The target is a nucleotide modification associated domain-containing protein from the DPANN group.

Target sequence: MNEPLMEAIADEVKELLKEKNKSYGDGNITSIGKQGILIRLQEKVERLKNMIEKDIDDKESREDSWKDIIGYGIIGTMVERGGWE

Starting antibody Fv, numbered sequentially along each chain: VH: DVQLQESGPSLVKPSQTLSLTCSVTGDGISILAWSWIRKFPGNRLEYMGFVFPNGGAYYNPSLKSRISITRDTSKNQYYLDLNSVTTEDTATYYCANDTLDYWGQGTLVTVSA VL: DIVLTQSPATLSVTPGNSVSLSCRASQSVRSELHWYQQKSHESPRLLIKYANERASGIPSRFSGSGSGTDFTLSINSVETEDFGMYFCQQSDSDPATFGGGTKLEIK

Modelled complex:
């Protein structure tokens, strides 16, 4: 496993999550709950599936969707641990 | 195919609550959240907020505590309440799905004494 | 909020000619930029999603390009049914925001 690359991606997702939280807000996550987080994550999964099914060659859009899925995974884990707020 | 239709009053007096209903019909198995958008005179569009089936909602901070978006999943209906309206709330109001690819026809609401 | 600035405000074109419409974001929206057409007395119609992907049923004369902050909608060989308003919309950050629009009108 390429640990430097893995660590770089994790850092990118961390910064992405911080930027999005400025507009998303703590109250929004609390209001939509785990089901809302799952729905947002599902939208990104469906985006990836559509790009594969239609043979859409857009590496940047695929990476954005992957990073968003990781971000929602982090948020979901934080909510499970009671540490979102 | 999914059909969305807004309904409600076309005239509301200042300080009252604007209340609209979005009715959803058709084969809409992929709709995950319900949005409200409004278009002001002069073609400025504003995203107002959304609601998930579980009742969780997001509201544009520009509307603060004036806005409420709710749902009745048994009727396939979604509701917008905007409190304490002024003439600046005169707009065409649209309901739409979460990805904004299905829109209702829009309903013009005029706020006037 | 992310501000989307569309230019020009009005674009006059003779049918058969090609045009490009610009949308500039105040900060990166990655590729989460979408284009809509709205004709008089109609609701918005999704044309392009994710900067460059045509929505279902949209003619191939419509295409989109760009990423980050600068985006373009291109209409090759404009037809008479293409006249109306065009809006860009970003979904990268809440709240979603729209550009001020470009009016495409007959020259």
């Amino acid at each position: 496993m390429n640990e430097p690359l893995m660590e770089a991606i994790a850092d990118e997702v961390k910064e992405l999550l911080k930027e999005k939280n400025k507009s998303y807000g703590d109250g929004n996550i609390t209001s939509i709950g785990k089901q809302g987080i799952l729905i947002r994550l599902q939208e990104k999964v469906e985006r990836l599936k559509n790009m594969i099914e239609k043979d859409i060659d857009d590496k940047e859009s695929r990476e954005d969707s992957w990073k968003d899925i990781i971000g929602y995974g982090i948020i979901g884990t934080m909510v499970e641990r009671g540490g979102w707020e | 195919d999914v059909q969305l239709q807004e309904s409600g009053p076309s005239l509301v007096k200042p300080s009252q609550t604007l209340s609209l209903t979005c009715s959803v019909t058709g084969d809409g198995i992929s709709i995950l959240a319900w949005s409200w958008i409004r278009k002001f005179p002069g073609n400025r569009l504003e995203y107002m907020g959304f609601v998930f089936p579980n009742g969780g909602a997001y509201y544009n901070p520009s509307l603060k505590s004036r806005i409420s978006i709710t749902r009745d999943t048994s009727k396939n209906q979604y509701y917008l309440d905007l409190n304490s309206v002024t003439t600046e709330d005169t707009a065409t109001y649209y309901c739409a799905n979460d990805t904004l690819d299905y829109w209702g026809q829009g309903t013009l609401v005029t706020v006037s004494a | 909020d992310i501000v989307l600035t569309q230019s020009p405000a009005t674009l006059s074109v003779t049918p058969g000619n090609s045009v490009s419409l610009s949308c500039r974001a105040s900060q990166s929206v990655r590729s989460e930029l979408h284009w809509y057409q709205q004709k008089s007395h109609e609701s918005p119609r999704l044309l392009i999603k994710y900067a460059n992907e045509r929505a279902s049923g949209i003619p191939s004369r419509f295409s989109g390009s760009g990423s980050g902050t600068d985006f373009t909608l291109s209409i090759n060989s404009v037809e008479t049914e293409d006249f109306g308003m065009y809006f860009c919309q970003q979904s990268d950050s809440d709240p979603a925001t729209f550009g001020g629009g470009t009016k495409l009108e007959i020259k």

Every structure and binding outcome here is a computed prediction, and nothing has been measured.

What happens with arginine in place of VL Tyr50 and alanine in place of VL Asp94? Predicted affinity falls sharply, and the mutant has no reliable docking position. In the starting design, our baseline, VL Tyr50 lies against the target's Arg47, while VL Asp94 rests on its Tyr24 and forms a salt bridge with its Arg40. The new arginine would face a like charge, and alanine cannot keep the bridge. Either could explain the drop.

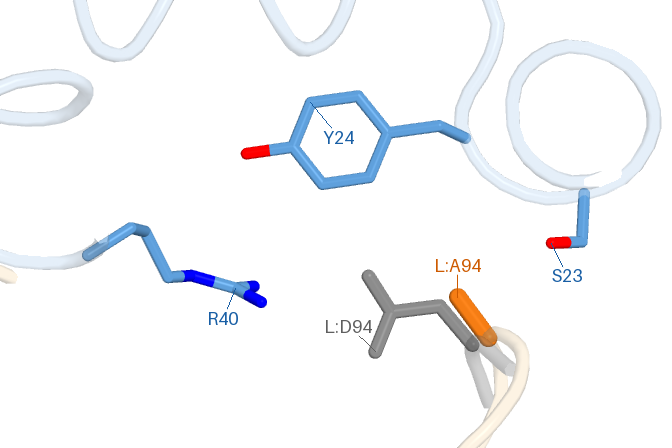
Alanine in place of VL Asp94 near the target's Tyr24 and Arg40, overlaid on the baseline pose, with the old side chain gray, the new one orange and target residues blue. Only one of the repeated predictions is pictured each time, with dashes for its possible hydrogen bonds; a bond that most other predictions lack is treated as absent in the text.

How does tryptophan fare in place of VH Tyr58? It is predicted to be neutral, so the baseline stays. Both rings sit against the target's Asn28, and the larger one finds no new partner. Nearby, VH Asn54 loses its hydrogen bond to the target's Gln35.

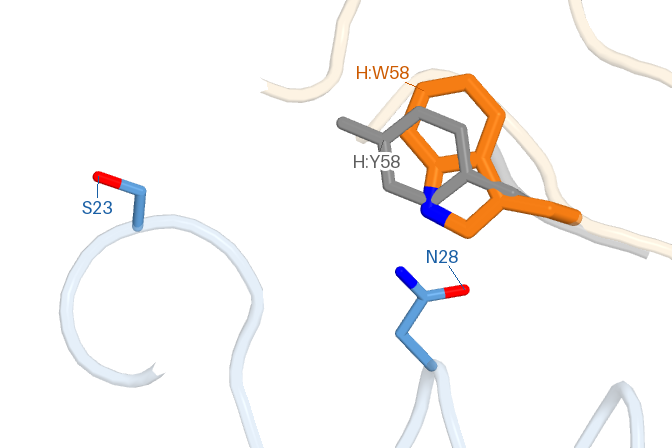
Tryptophan in place of VH Tyr58, with the target's Ser23 and Asn28.

What about glutamine in place of VH Asn54? Predicted affinity hardly moves, and we keep the asparagine. The longer amide in CDR-H2 still touches the target's Gln35 but no longer hydrogen-bonds to it, which suggests that this bond contributes little.

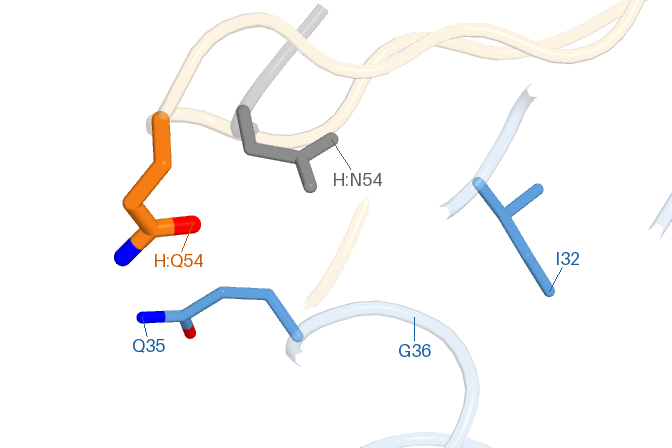
Glutamine in place of VH Asn54, with the target's Ile32, Gln35 and Gly36.

What comes of proline in place of VH Leu32 and leucine in place of VL Arg30? The mutant is predicted to bind far worse, with no dependable model of the complex, and is dropped. In the baseline, VH Leu32 meets the target's Ile39. VL Arg30 leans on the target's Asp64 and pairs with its Asp68, though it also lies near its positively charged Lys20 and Lys44. Leucine cannot form that salt bridge, and proline may distort CDR-H1, but their effects cannot be separated.

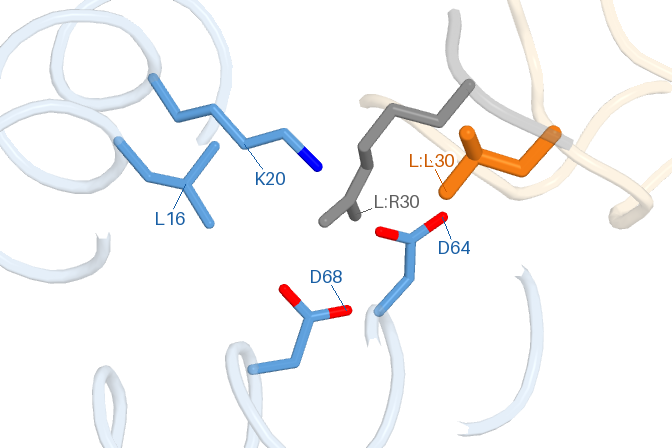
Leucine in place of VL Arg30, with the target's Leu16, Lys20, Asp64 and Asp68.

How do tyrosine in place of VH Leu32 and histidine in place of VH Phe50 perform? The pair is predicted to be neutral and is not kept. The tyrosine gives up leucine's contact with the target's Ile39 and finds no stable replacement. The histidine trades phenylalanine's packing against the target's Ile32 and Arg40 for a hydrogen bond to that arginine, and the bond from VH Asn54 to Gln35 disappears again. These contacts may be dispensable, or the gain may offset the losses.

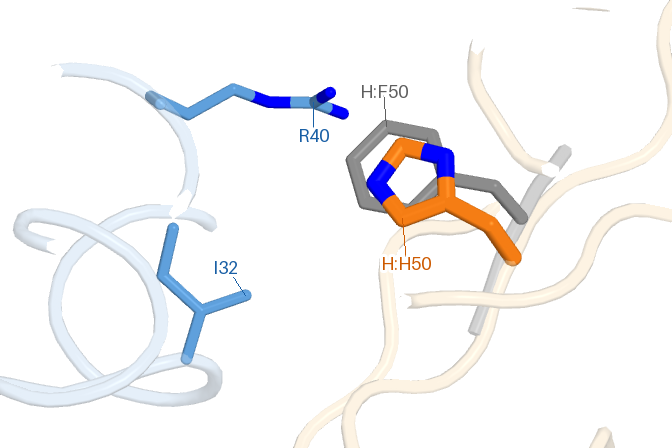
Histidine in place of VH Phe50, with the target's Ile32 and Arg40.

What do tyrosine in place of VL Glu32 and phenylalanine in place of VL Ser93 do? Predicted affinity rises, and this mutant becomes the baseline. The glutamate forms a salt bridge with the target's Lys44, but sits close to its negative Asp68. Uncharged tyrosine hydrogen-bonds to both and lays its ring against the target's Asp64 and Asp68. In CDR-L3, the serine only grazes the target's Ser23, whereas phenylalanine packs along its Glu19 and Lys20.

Neighbors benefit too: VL Ser31 gains hydrogen bonds to the target's Asp64, and VL Arg30 reaches its Leu16 and moves clear of its Lys44. Charge relief and added packing could both contribute.

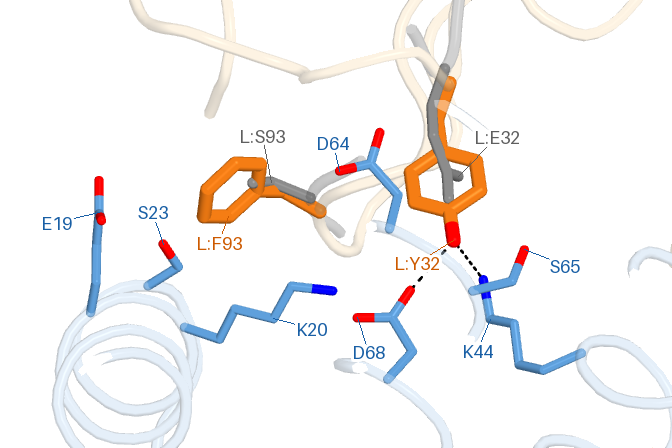
Tyrosine in place of VL Glu32 and phenylalanine in place of VL Ser93, with target residues including Glu19, Lys20, Lys44 and Asp68.

What if leucine stands in place of VL Tyr32? The modelled interface deteriorates, so tyrosine stays. Leucine has no hydroxyl to bond with the target's Lys44 and Asp68, and it only brushes the lysine. The neighboring gains at VL Ser31 and VL Arg30 are undone as well. This mutation comes alone, so it suggests that tyrosine supports much of CDR-L1 in a way a smaller, purely hydrophobic side chain cannot.

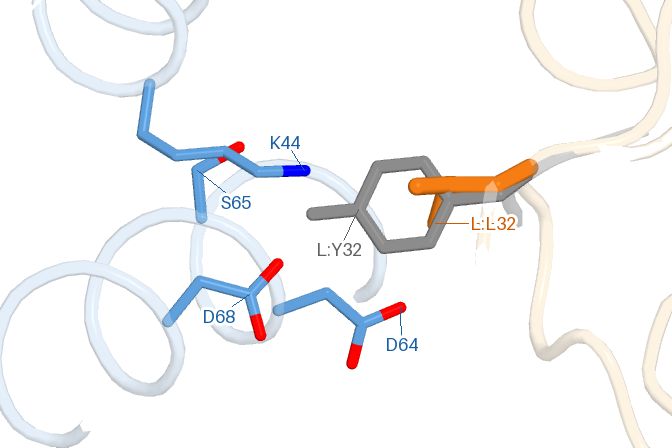
Leucine in place of VL Tyr32, with the target's Lys44, Asp64, Ser65 and Asp68.

What follows from leucine in place of VH Tyr58 and histidine in place of VL Gln27? The mutant is predicted to bind better, and both mutations enter the baseline. Leucine keeps tyrosine's contact with the target's Asn28. Histidine preserves glutamine's hydrogen bond to the target's Glu19 and also packs against that residue. The added packing is a plausible reason, but these small differences do not settle which mutation deserves the credit.

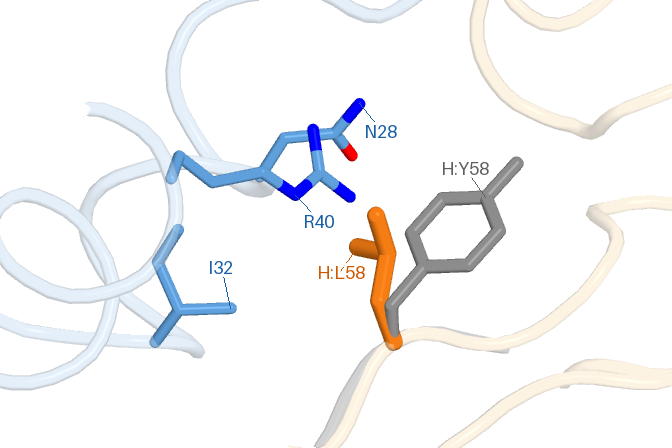
Leucine in place of VH Tyr58, with the target's Asn28, Ile32 and Arg40.

What is the effect of alanine in place of VL Ser31? It is predicted to be deleterious, and serine is retained. Serine sits against the target's Ser61 and hydrogen-bonds to its Asp64, while alanine makes only glancing contact with either. VL Tyr32 also loses its packing on the target's Asp64 and Asp68, although VL Phe93 picks up its Ser23. The small hydroxyl appears to hold this stretch of CDR-L1 against the helix.

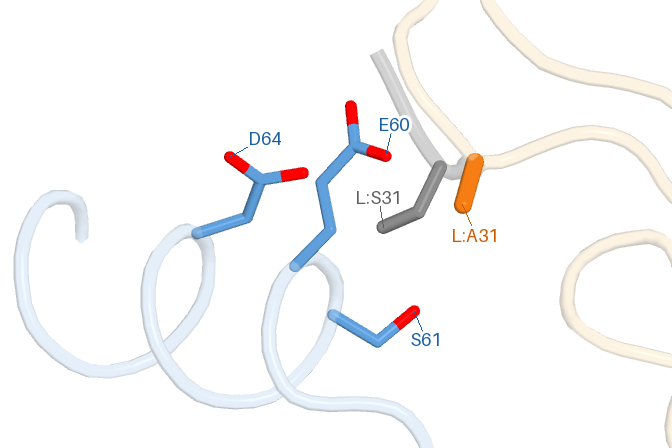
Alanine in place of VL Ser31, with the target's Glu60, Ser61 and Asp64.

How about tyrosine in place of both VL Arg30 and VL Asp92? Predicted affinity falls steeply, leaving the baseline as it is. VL Arg30 now forms salt bridges with the target's Asp64 and Asp68, and VL Asp92 forms one with its Lys20. The tyrosines still pack, at VL position 30 on the target's Leu16 and Asp64 and at VL position 92 on its Lys20, but the bridges are gone. So are hydrogen bonds from VL His27 and VL Ser31. Each original residue also has a like-charged target neighbor, yet the attractions, taken together, seem to outweigh those repulsions.

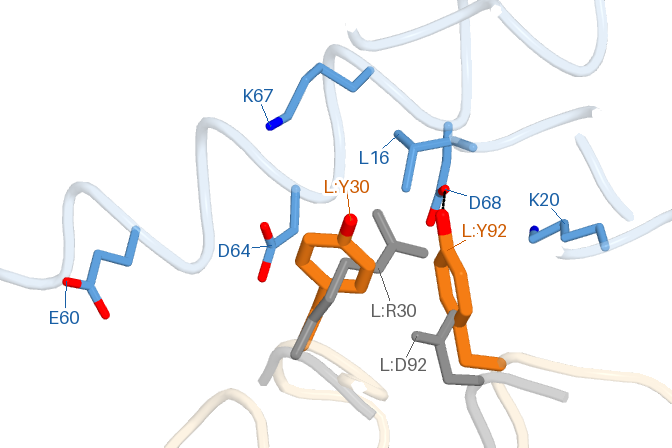
Tyrosines in place of VL Arg30 and VL Asp92, with target residues including Leu16, Lys20, Asp64 and Asp68.

What does arginine do in place of VL Asn52? The modelled interface improves, and the mutation is carried forward. From CDR-L2, asparagine hydrogen-bonds to Asp58 in a target loop. Arginine forms salt bridges with both that aspartate and the target's Glu60 on the adjoining helix. With no other mutation present, the likely explanation is that a long, positive side chain suits this acidic patch.

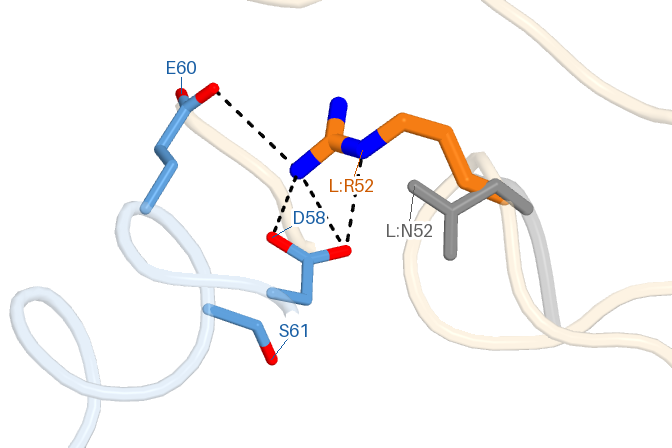
Arginine in place of VL Asn52, with the target's Asp58, Glu60 and Ser61.

Where do aspartate in place of VH Asn54 and serine in place of VH Ala57 lead? Predicted affinity is essentially unchanged, and neither is adopted. In this baseline, the asparagine hydrogen-bonds to the backbone of the target's Ile32. Aspartate loses that bond but stays against the target's Gln35. Serine makes a backbone hydrogen bond to the target's Ser31, which alanine only skims, and VL Asp94 gains a bond to the target's Tyr24. Shuffling these polar contacts seems to matter little overall.

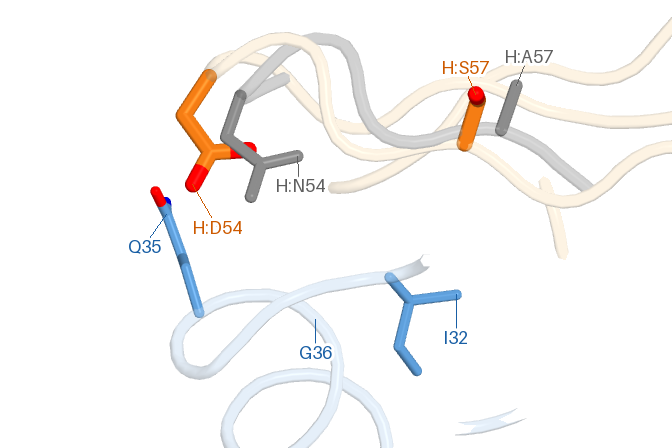
Aspartate in place of VH Asn54 and serine in place of VH Ala57, with the target's Ile32, Gln35 and Gly36.

What results from glutamine in place of VH Leu58 and arginine in place of VL Tyr32? The mutant is predicted to bind worse and is set aside. Glutamine keeps leucine's current contacts with the target's Asn28 and Ile32, adding a hydrogen bond to the Asn28 backbone. Arginine gains a salt bridge to the target's Asp68 and hydrogen bonds to its Ser65 and the backbone of its Asp64. However, it puts a positive charge beside the target's Lys44, where tyrosine makes a hydrogen bond, and VL Ser31 swaps a bond to Asp64 for one to the target's Glu60.

This mirrors the starting glutamate: either charge at VL position 32 attracts one target neighbor and repels another. That may explain the decline, though the glutamine could share the blame.

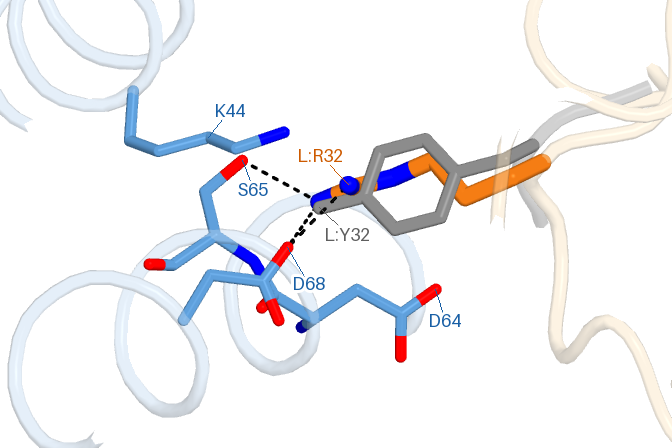
Arginine in place of VL Tyr32, with the target's Lys44, Asp64, Ser65 and Asp68.

What changes with proline in place of VH Gly56? The mutation is predicted to be neutral, so glycine remains. Glycine makes only slight contact with the target's Ser31 and Ile32, while the proline ring settles against the isoleucine. CDR-H2 seems to tolerate the stiffer residue without profiting from the extra contact.

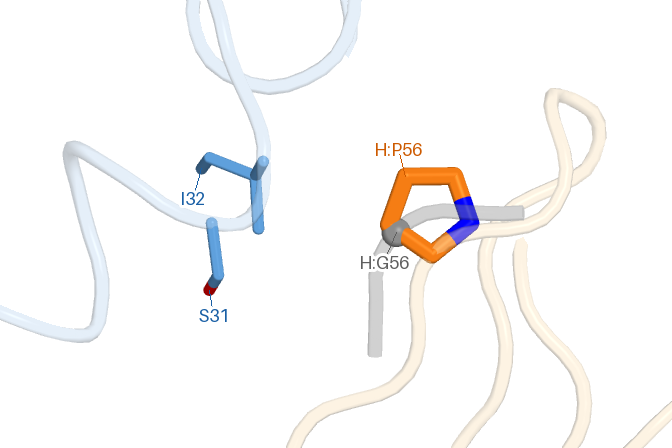
Proline in place of VH Gly56, with the target's Ser31 and Ile32.

How does leucine compare in place of VH Phe52? The modelled interface holds steady, and the baseline keeps phenylalanine. The ring covers the target's Ile32, Gly36 and Ile39. Leucine retains the isoleucines but loses the glycine, while VH Pro53 comes into contact with Ile39. This hydrophobic patch apparently does not require an aromatic partner.

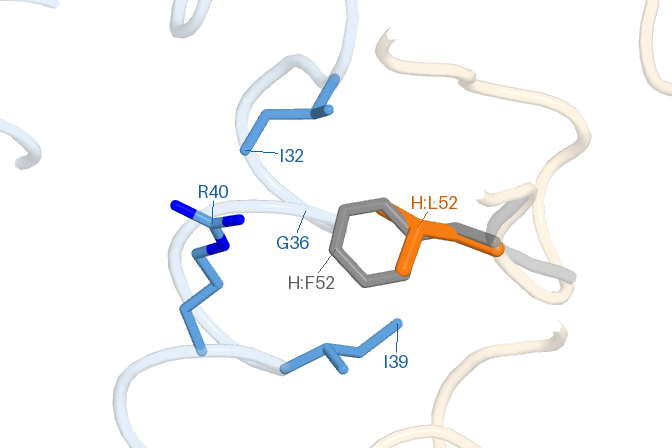
Leucine in place of VH Phe52, with the target's Ile32, Gly36, Ile39 and Arg40.

The best design therefore has histidine in place of VL Gln27, tyrosine in place of VL Glu32, arginine in place of VL Asn52, phenylalanine in place of VL Ser93 and leucine in place of VH Tyr58. It is predicted to bind far better than the start, with a confidently modelled interface.

Its sequence: VH: DVQLQESGPSLVKPSQTLSLTCSVTGDGISILAWSWIRKFPGNRLEYMGFVFPNGGALYNPSLKSRISITRDTSKNQYYLDLNSVTTEDTATYYCANDTLDYWGQGTLVTVSA VL: DIVLTQSPATLSVTPGNSVSLSCRASHSVRSYLHWYQQKSHESPRLLIKYARERASGIPSRFSGSGSGTDFTLSINSVETEDFGMYFCQQSDFDPATFGGGTKLEIK

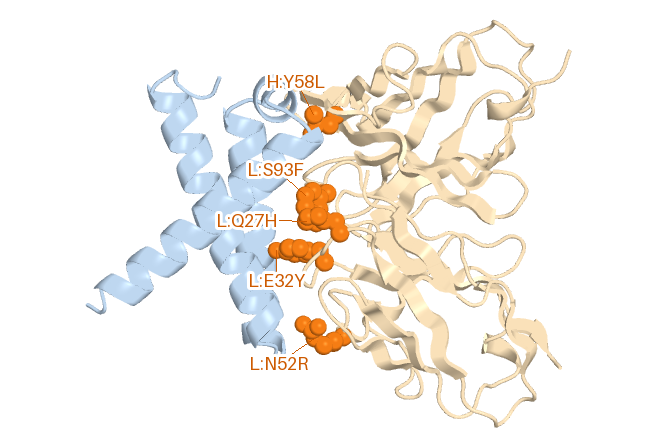
The final complex, with the target pale blue, the binder pale orange and the mutated side chains as orange spheres.

For this target, the predictions favor a light chain closely matched to its mixed charges. The clearest support is for arginine at VL 52 facing the target's Asp58 and Glu60, serine at VL 31 bonding to its Asp64, and tyrosine at VL 32 bridging its Lys44 and Asp68. Phenylalanine at VL 93 and histidine at VL 27 add packing around the target's Lys20 and Glu19, though each was introduced with another mutation.

The predictions also favor keeping VL Arg30, Asp92 and Asp94, which form salt bridges, and VL Tyr50 against the target's Arg47. These were changed only in pairs, but every such mutant is predicted to bind far worse. The heavy chain looks more forgiving: phenylalanine or leucine at VH 52 suits the target's Ile32 and Ile39, leucine fits at VH 58, and VH 54 and 56 accept substitutions with little predicted effect. The changes to avoid are removing the hydroxyl at VL 31, putting leucine or probably either charge at VL 32, and trading established salt bridges for packing alone.